Interviewer: The target, a YafQ family toxin of a type II toxin-antitoxin system from Bacteroidota, mixes lysines and glutamates with nonpolar side chains on its surface. How does a binder cover the greasy parts without stranding a charge away from water?

The target sequence is: MTPLRKSETETPLHTNLSTIFYQASAVKYRIETPASFTKALKRCLKRGLKYENFEYVVKMLAKSGNLPPKYRQHKLSGKYDGLWECHIQPDWLLIWRQDDEKLVLVMINTGSHSDLF

The starting minibinder, 72 residues long, is: DDDDDDDDELLEQMLRFLESWAREMEREMRRYLRARQAPPPDEEARRLARFLLSDLQFYVQMYQIFFPQFFQ

In silico complex, binder last:
């Protein structure tokens, strides 16, 4: 979300209001959450992990399919070959499938490293 | 059933997140308005409203995903 304090760095001279509104509201990917993922997420929340951290990551993924470097987004091999992983926070991983043809992100699993591996 | 309790926890956390976001946005809007000498022009006000709505629209979509029965 762009705070109201995004001031002079938003350059009004080149700013087309339609372009800004389109970019700000554009969600590139649809999110799917199979029941198994929802159960894993609920288990994380029950352990005291915070939904807001998950929501922020998923919002960024839905908008671009990419995360800032601190989330350590990378492709997996082995058990989850071809899927993506990131670190929502220390010892809280998110695994998803990214379909760039259908523009869909399927949330596959989430939890601690020992939960998933 | 454990699923009902887990749904209550998920919903509660989603509602707390939305409340926290709304409070932060209200504070930022109030600070912005206090710093100005006059109300913003209509076009600037509409632009600001659309920025705020884009995140809200996504958060509402997350409710639709996890609790589709609320949107029948």
């Amino acid at each position: 979300m762009t705070p109201l304090r995004k001031s002079e760095t938003e350059t009004p001279l080149h700013t087309n209001l339609s372009t800004i509104f389109y970019q700000a509201s554009a969600v590139k990917y649809r999110i799917e959450t199979p029941a198994s993922f929802t159960k894993a997420l609920k288990r994380c929340l029950k352990r005291g992990l915070k939904y807001e951290n998950f929501e922020y990551v998923v919002k960024m993924l839905a908008k671009s399919g990419n995360l800032p470097p601190k989330y350590r987004q990378h492709k997996l091999s082995g058990k989850y070959d071809g899927l993506w992983e990131c670190h929502i926070q220390p010892d809280w991983l998110l695994i998803w499938r990214q379909d760039d043809e259908k523009l869909v992100l399927v949330m596959i699993n989430t939890g601690s490293h020992s939960d998933l591996f | 059933d454990d699923d009902d309790d887990d749904d209550d926890e998920l919903l509660e956390q989603m509602l707390r997140f939305l409340e926290s976001w709304a409070r932060e946005m209200e504070r930022e809007m109030r600070r912005y308005l206090r710093a100005r000498q006059a109300p913003p022009p209509d076009e600037e006000a509409r632009r600001l409203a659309r920025f705020l709505l884009s995140d809200l629209q996504f958060y509402v979509q997350m409710y639709q995903i996890f609790f589709p029965q609320f949107f029948q």

Designer: That depends on which side chain sits where. Every structure and outcome here is a computational prediction, and none comes from an assay. Each mutant is compared with the baseline, the best design up to that point.

Interviewer: What do the binder mutations F17A, M29L, F51E and I65Q do together?

Designer: They are predicted to be harmful. The binder sits differently, and its positions 17, 51 and 65 let go of target E52 and E55, I20 and A24, and I31 and T33, respectively. Its new L29 reaches target Y22 and A26, apparently without compensating.

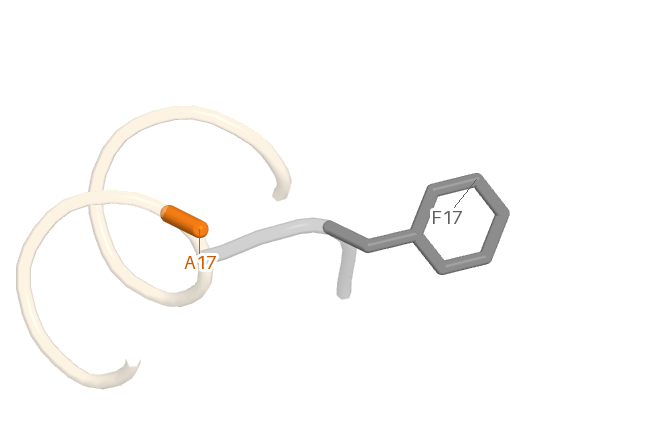
F17A with the old binder overlaid on the new pose, the old side chain gray, the new orange, and target residues, whenever drawn, blue. Dashes in these pictures mark polar contacts in a single prediction; some don't hold up in repeat predictions, and the text doesn't count them.

Interviewer: And M14F, E28D and F66H?

Designer: That mutant is far inferior by the score. In the baseline, binder M14 lies against target Y51, binder F66 nestles among target T33, T38, L41 and F54, and binder E28 has no lasting contact. The mutant cannot be placed reliably, and no single mutation can be blamed.

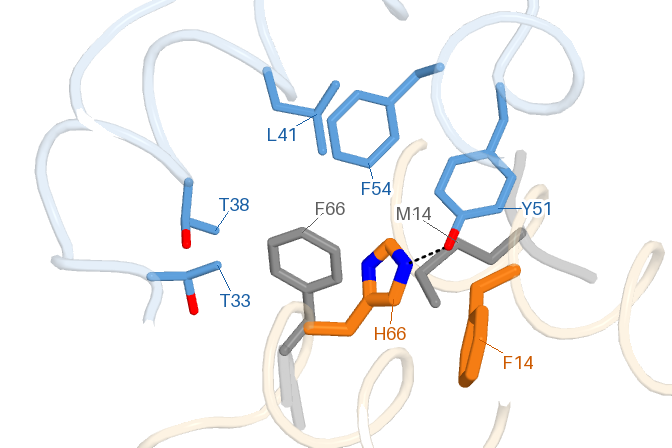
F66H and M14F with target T33, T38, L41, Y51 and F54.

Interviewer: What about F17A alone?

Designer: It is predicted to be harmful. The ring on the binder's first helix rests against target E52 and E55, probably on their methylene groups. Alanine reaches neither, and the binder takes a different position.

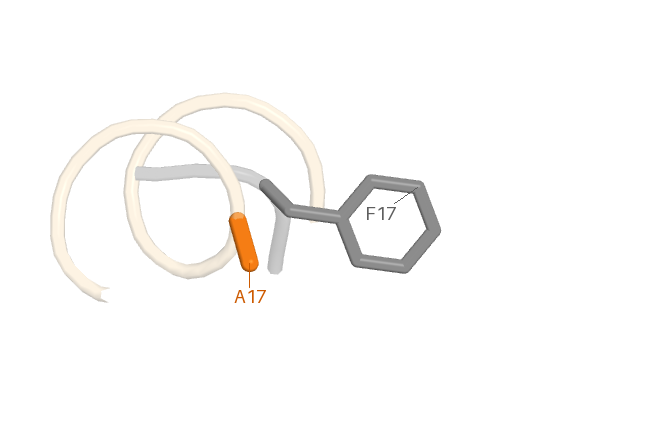
F17A, with the old binder overlaid on the new pose.

Interviewer: How does Q57I fare?

Designer: By the score, it is inferior. Glutamine on the second helix grazes target S25; isoleucine grazes A24 as well, and the binder shifts. Such faint contacts don't explain the loss.

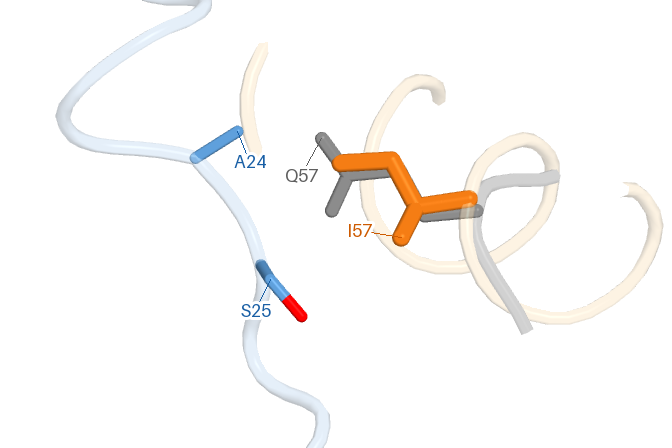
Q57I with target A24 and S25.

Interviewer: And F58L?

Designer: It is predicted to be very harmful. The phenylalanine fits against target E55, V58, K59 and A62, whereas leucine leaves no dependable model of the complex. Being nonpolar seems insufficient here without the ring's size and shape.

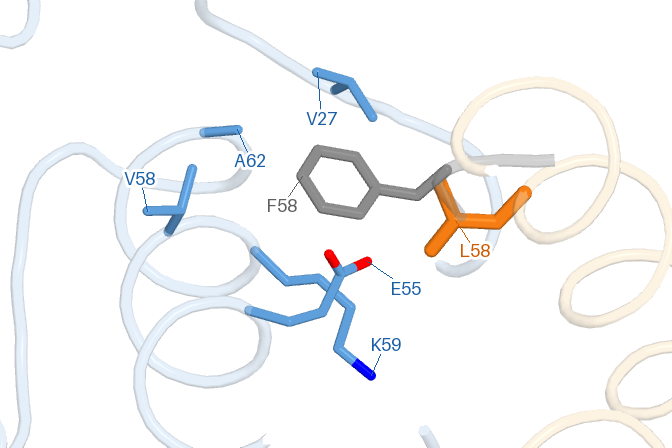
F58L overlaid on the earlier pose, with target E55, V58, K59 and A62.

Interviewer: What does F51E do by itself?

Designer: The mutant is far inferior by the score, and its placement is uncertain. A carboxylate is presumably a poor substitute for a ring covering the target's nonpolar I20 and A24. The contacts don't show why the earlier combination containing F51E suffers less.

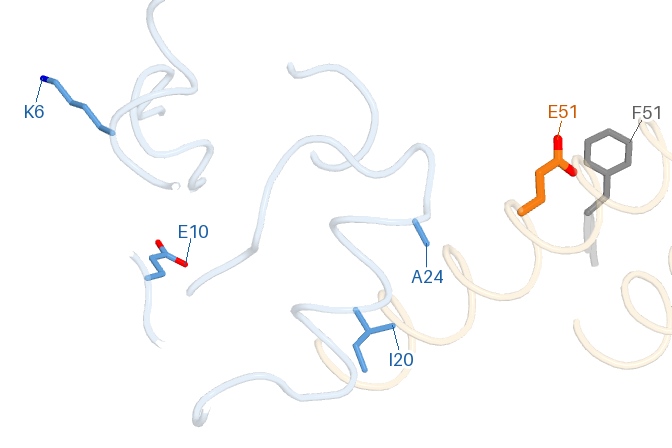
F51E with target K6, E10, I20 and A24.

Interviewer: And S54V?

Designer: That mutation is predicted to be very harmful. The serine only brushes target A24, S25 and K63, yet with valine no convincing complex emerges. A branched side chain may crowd this spot, though the contacts don't establish that.

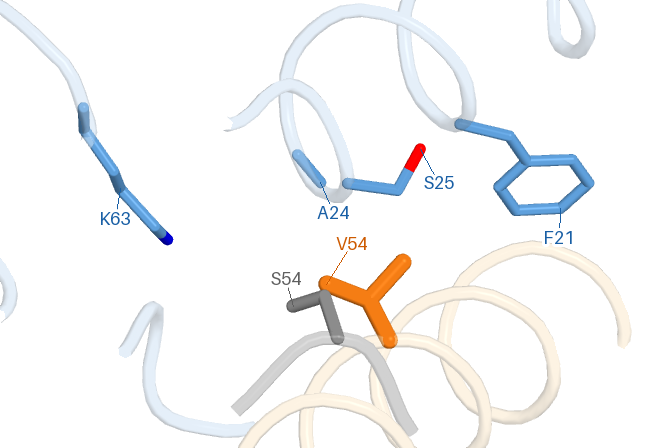
S54V overlaid on the earlier pose, with target F21, A24, S25 and K63.

Interviewer: What comes of D7N, Y32R and F58R?

Designer: A mutant far inferior by the score, with no reliable placement. Binder D7 loses the charge that pairs with target K42, while binder Y32 has no stable contact to lose. Arginine at 58 would bring positive charge beside target V58 and K59, a plausible but unisolated cause.

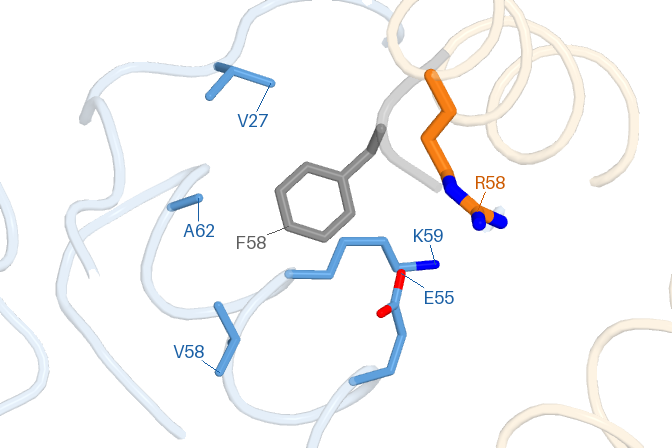
F58R overlaid on the earlier pose, with target E55, V58, K59 and A62.

Interviewer: And L10E, in the first helix?

Designer: It is predicted to be very harmful. Leucine sits against target K42, L45 and Y51, and glutamate leaves the binding mode unresolved. Despite the nearby lysine, this patch seems to want hydrocarbon.

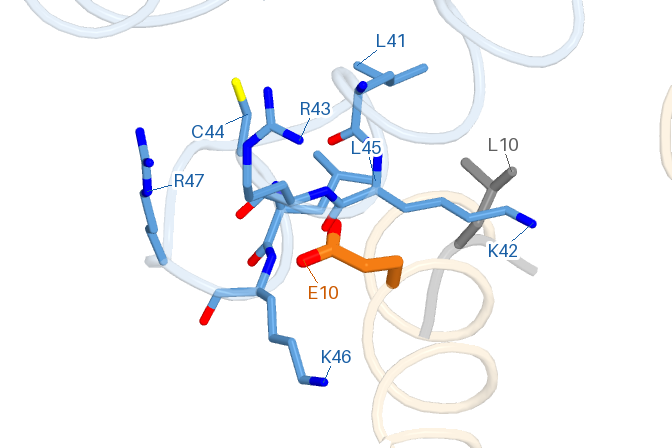
L10E overlaid on the earlier pose, with target L41, K42, L45 and K46.

Interviewer: How about F66Q?

Designer: By the score it is far inferior. The ring that meets target T33, T38, L41 and F54 is gone, and no trustworthy arrangement remains. An amide is probably too polar for that pocket.

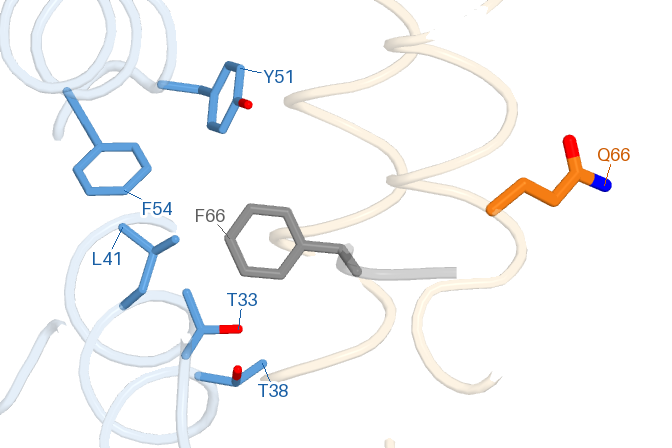
F66Q overlaid on the earlier pose, with target T33, T38, L41 and F54.

Interviewer: And F51Q?

Designer: It is predicted to be very harmful, again with no clear placement. Since neutral glutamine fails as glutamate does, losing the ring over target I20 and A24 likely matters more than adding charge.

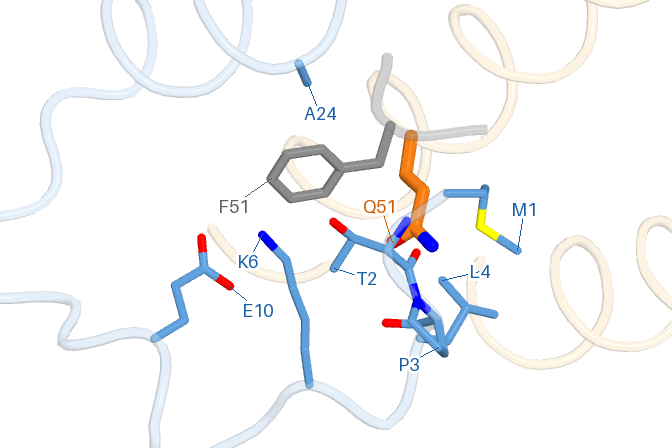
F51Q with target residues including L4, K6, E10 and A24.

Interviewer: What about D6Y, E43K and D55N?

Designer: Together they are far inferior by the score, and the complex is poorly defined. They remove salt bridges from binder D6 to target K46 and from binder D55 to target K59 and K63; binder E43 has no regular partner. Charge pairing may matter, but the effects aren't separated.

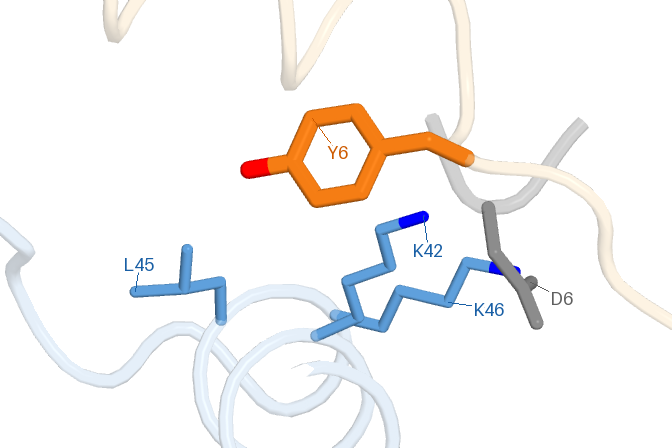
D6Y with target K42, L45 and K46.

Interviewer: And E9L, R50I and I65T?

Designer: This set is predicted to be helpful and becomes the baseline. Binder L9 lies against target L45 and K46, where glutamate only skims L45. Binder T65 gives up isoleucine's contact with target I31 but hydrogen bonds to the backbone and side chain of target T33. Binder I50 newly grazes target A24. As the binder shifts, its Q61 meets target R30 and its Q13 leaves target L45. No one mutation can claim the gain.

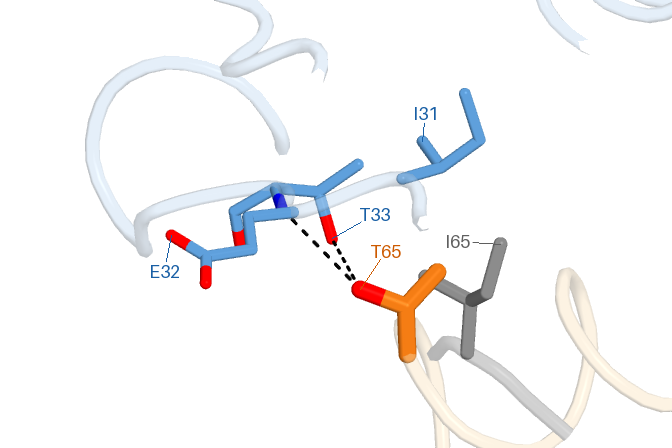
I65T with target I31, E32 and T33.

Interviewer: What do P40L, P41E, Q57I and Y59I do from there?

Designer: The mutant is superior by the score, so all four carry forward. Neither loop position, 40 or 41, engages the target before or after. Binder I57 now settles against target F21, A24 and S25, while I59 keeps only a trace of tyrosine's contact with target E55. With another shift, binder F17, I50 and S54 gain target Y51, Q23 and A24, respectively, and binder Q61 leaves target R30 and I31. Q57I alone hurts the starting design, so its value may depend on context.

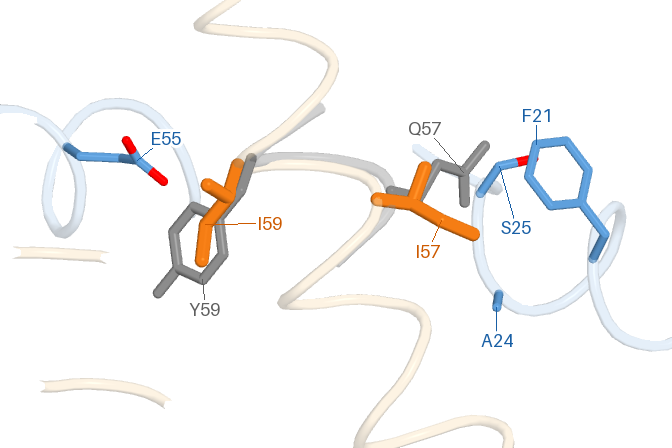
Q57I and Y59I with target F21, A24, S25 and E55.

Interviewer: And D42L, F58N and F66L?

Designer: They are predicted to be very harmful, leaving no credible complex. Binder D42 is outside the interface, but the two rings cover a stretch including target I31, L41, F54 and V58. Their loss is the likely cause, given the single mutations at both positions.

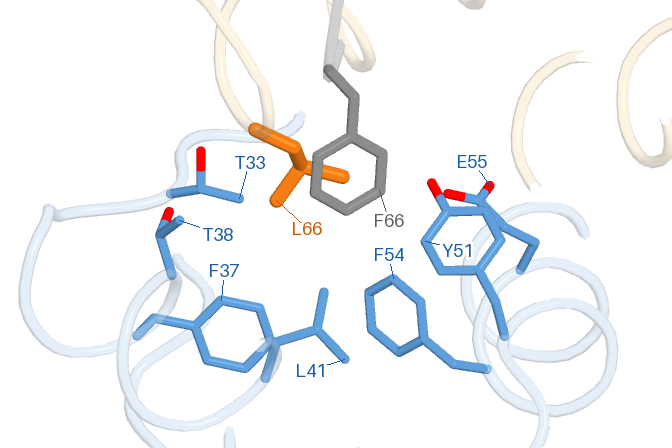
F66L with target T33, T38, L41, Y51 and F54.

Interviewer: How about L9E, I57W, Q61S and F66Y?

Designer: That mutant is far inferior by the score. The binder shifts, its E9 merely brushes target L45, and its W57 loses target F21, A24 and S25. Binder S61 drops a faint contact with target S25, while Y66 keeps target T33, T38 and L41 but loses Y51 and F54. Several patches loosen at once, so the blame can't be divided.

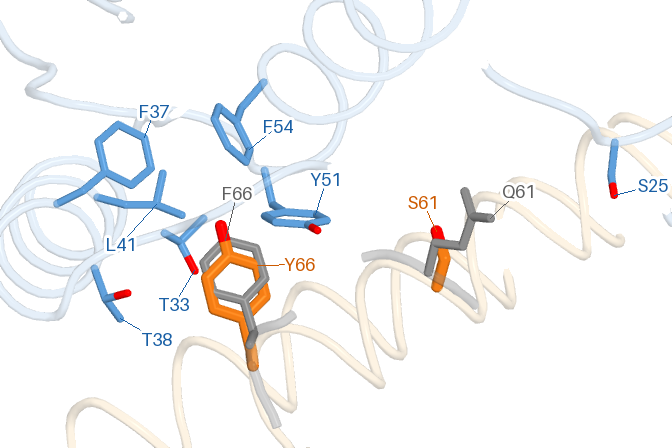
F66Y and Q61S with target S25, T33, T38, L41, Y51 and F54.

Interviewer: And Y63F?

Designer: It is predicted to be helpful and joins the baseline. Neither ring makes a persistent target contact. Nearby, binder T65 trades packing against target T33 for a hydrogen bond to it, but the contacts don't reveal why removing the hydroxyl helps.

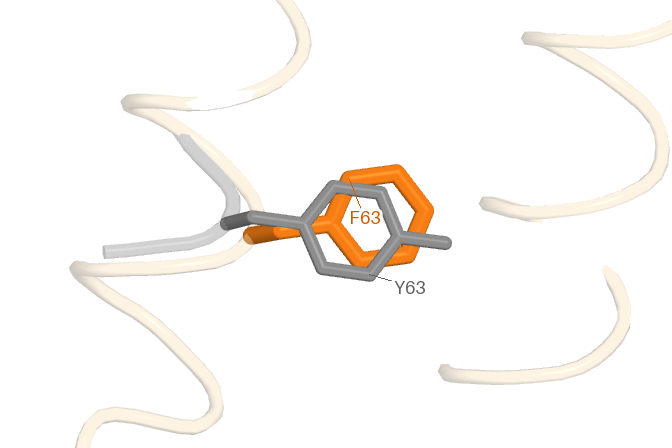
Y63F in close-up.

Interviewer: What about D6W, M14D, R46N and I50M?

Designer: By the score, they make a far inferior mutant. The binder sits differently, with its D14 hydrogen bonding to target A35 and S36 in place of methionine's contact with Y51. Binder W6 loses the salt bridge to target K46, and positions 46 and 50 leave target Q23. New hydrogen bonds evidently don't guarantee a gain.

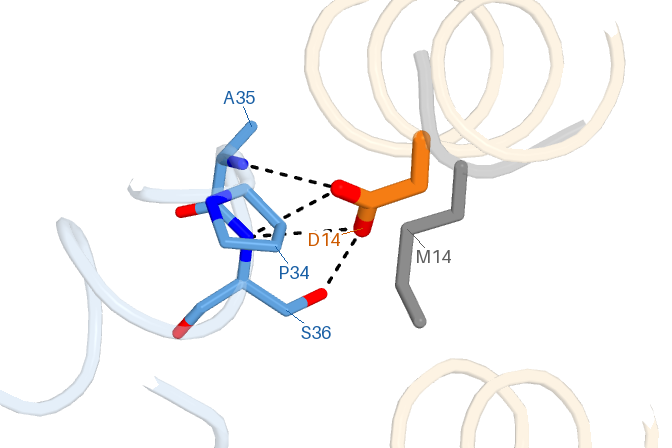
M14D with target P34, A35 and S36.

Interviewer: And F17A, S20N and L53I?

Designer: The combination is predicted to be very harmful. Binder A17 loses target Y51, E52 and E55, binder I53 loses a light touch on target A24, and position 20 stays out of contact. The binding arrangement changes, as with F17A alone, suggesting that the ring helps seat the first helix.

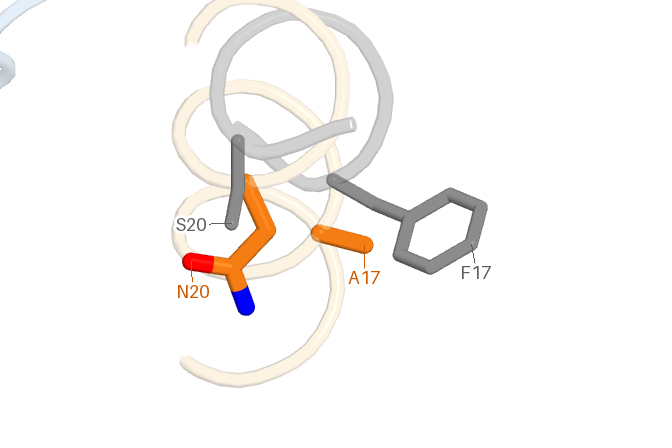
F17A and S20N, with the old binder overlaid on the new pose.

Interviewer: Which design is best overall?

Designer: The one carrying E9L, P40L, P41E, R50I, Q57I, Y59I, Y63F and I65T. By the score it is far superior to the start, and its interface is predicted with confidence.

Its sequence is: DDDDDDDDLLLEQMLRFLESWAREMEREMRRYLRARQAPLEDEEARRLAIFLLSDLIFIVQMFQTFFPQFFQ

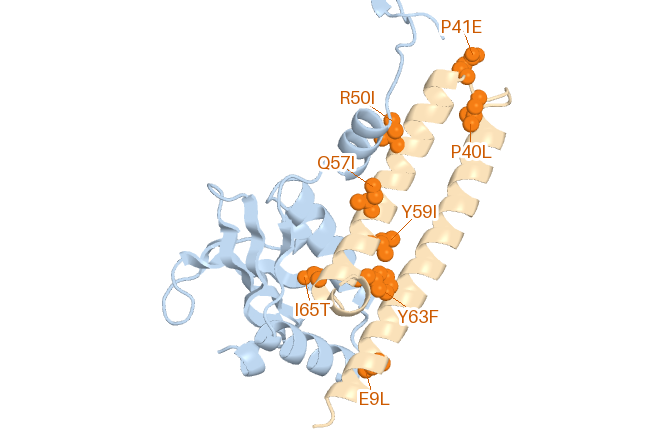
The final complex, with the target pale blue, the binder pale orange, and side chains that differ from the start as orange spheres.

Interviewer: So what does this target want from a binder?

Designer: On the binder's second helix, the predictions favor phenylalanine at 58, against target V58 and A62, and at 66, against target L41 and F54, with binder M62 between them. On the first helix they favor nonpolar L10 and F17 around target L45 and Y51. Binder aspartates 6, 7 and 55 pair with target K46, K42 and K59, respectively.

Binder L9, I57 and a hydrogen-bonding T65 are favored only as parts of combinations, whereas F63 helps as a single mutation. The starting design also argues for keeping a small serine at 54 and phenylalanine at 51, although that ring isn't among the final contacts. Above all, the predictions disfavor shrinking the interface phenylalanines or putting polar side chains in place of these nonpolar anchors.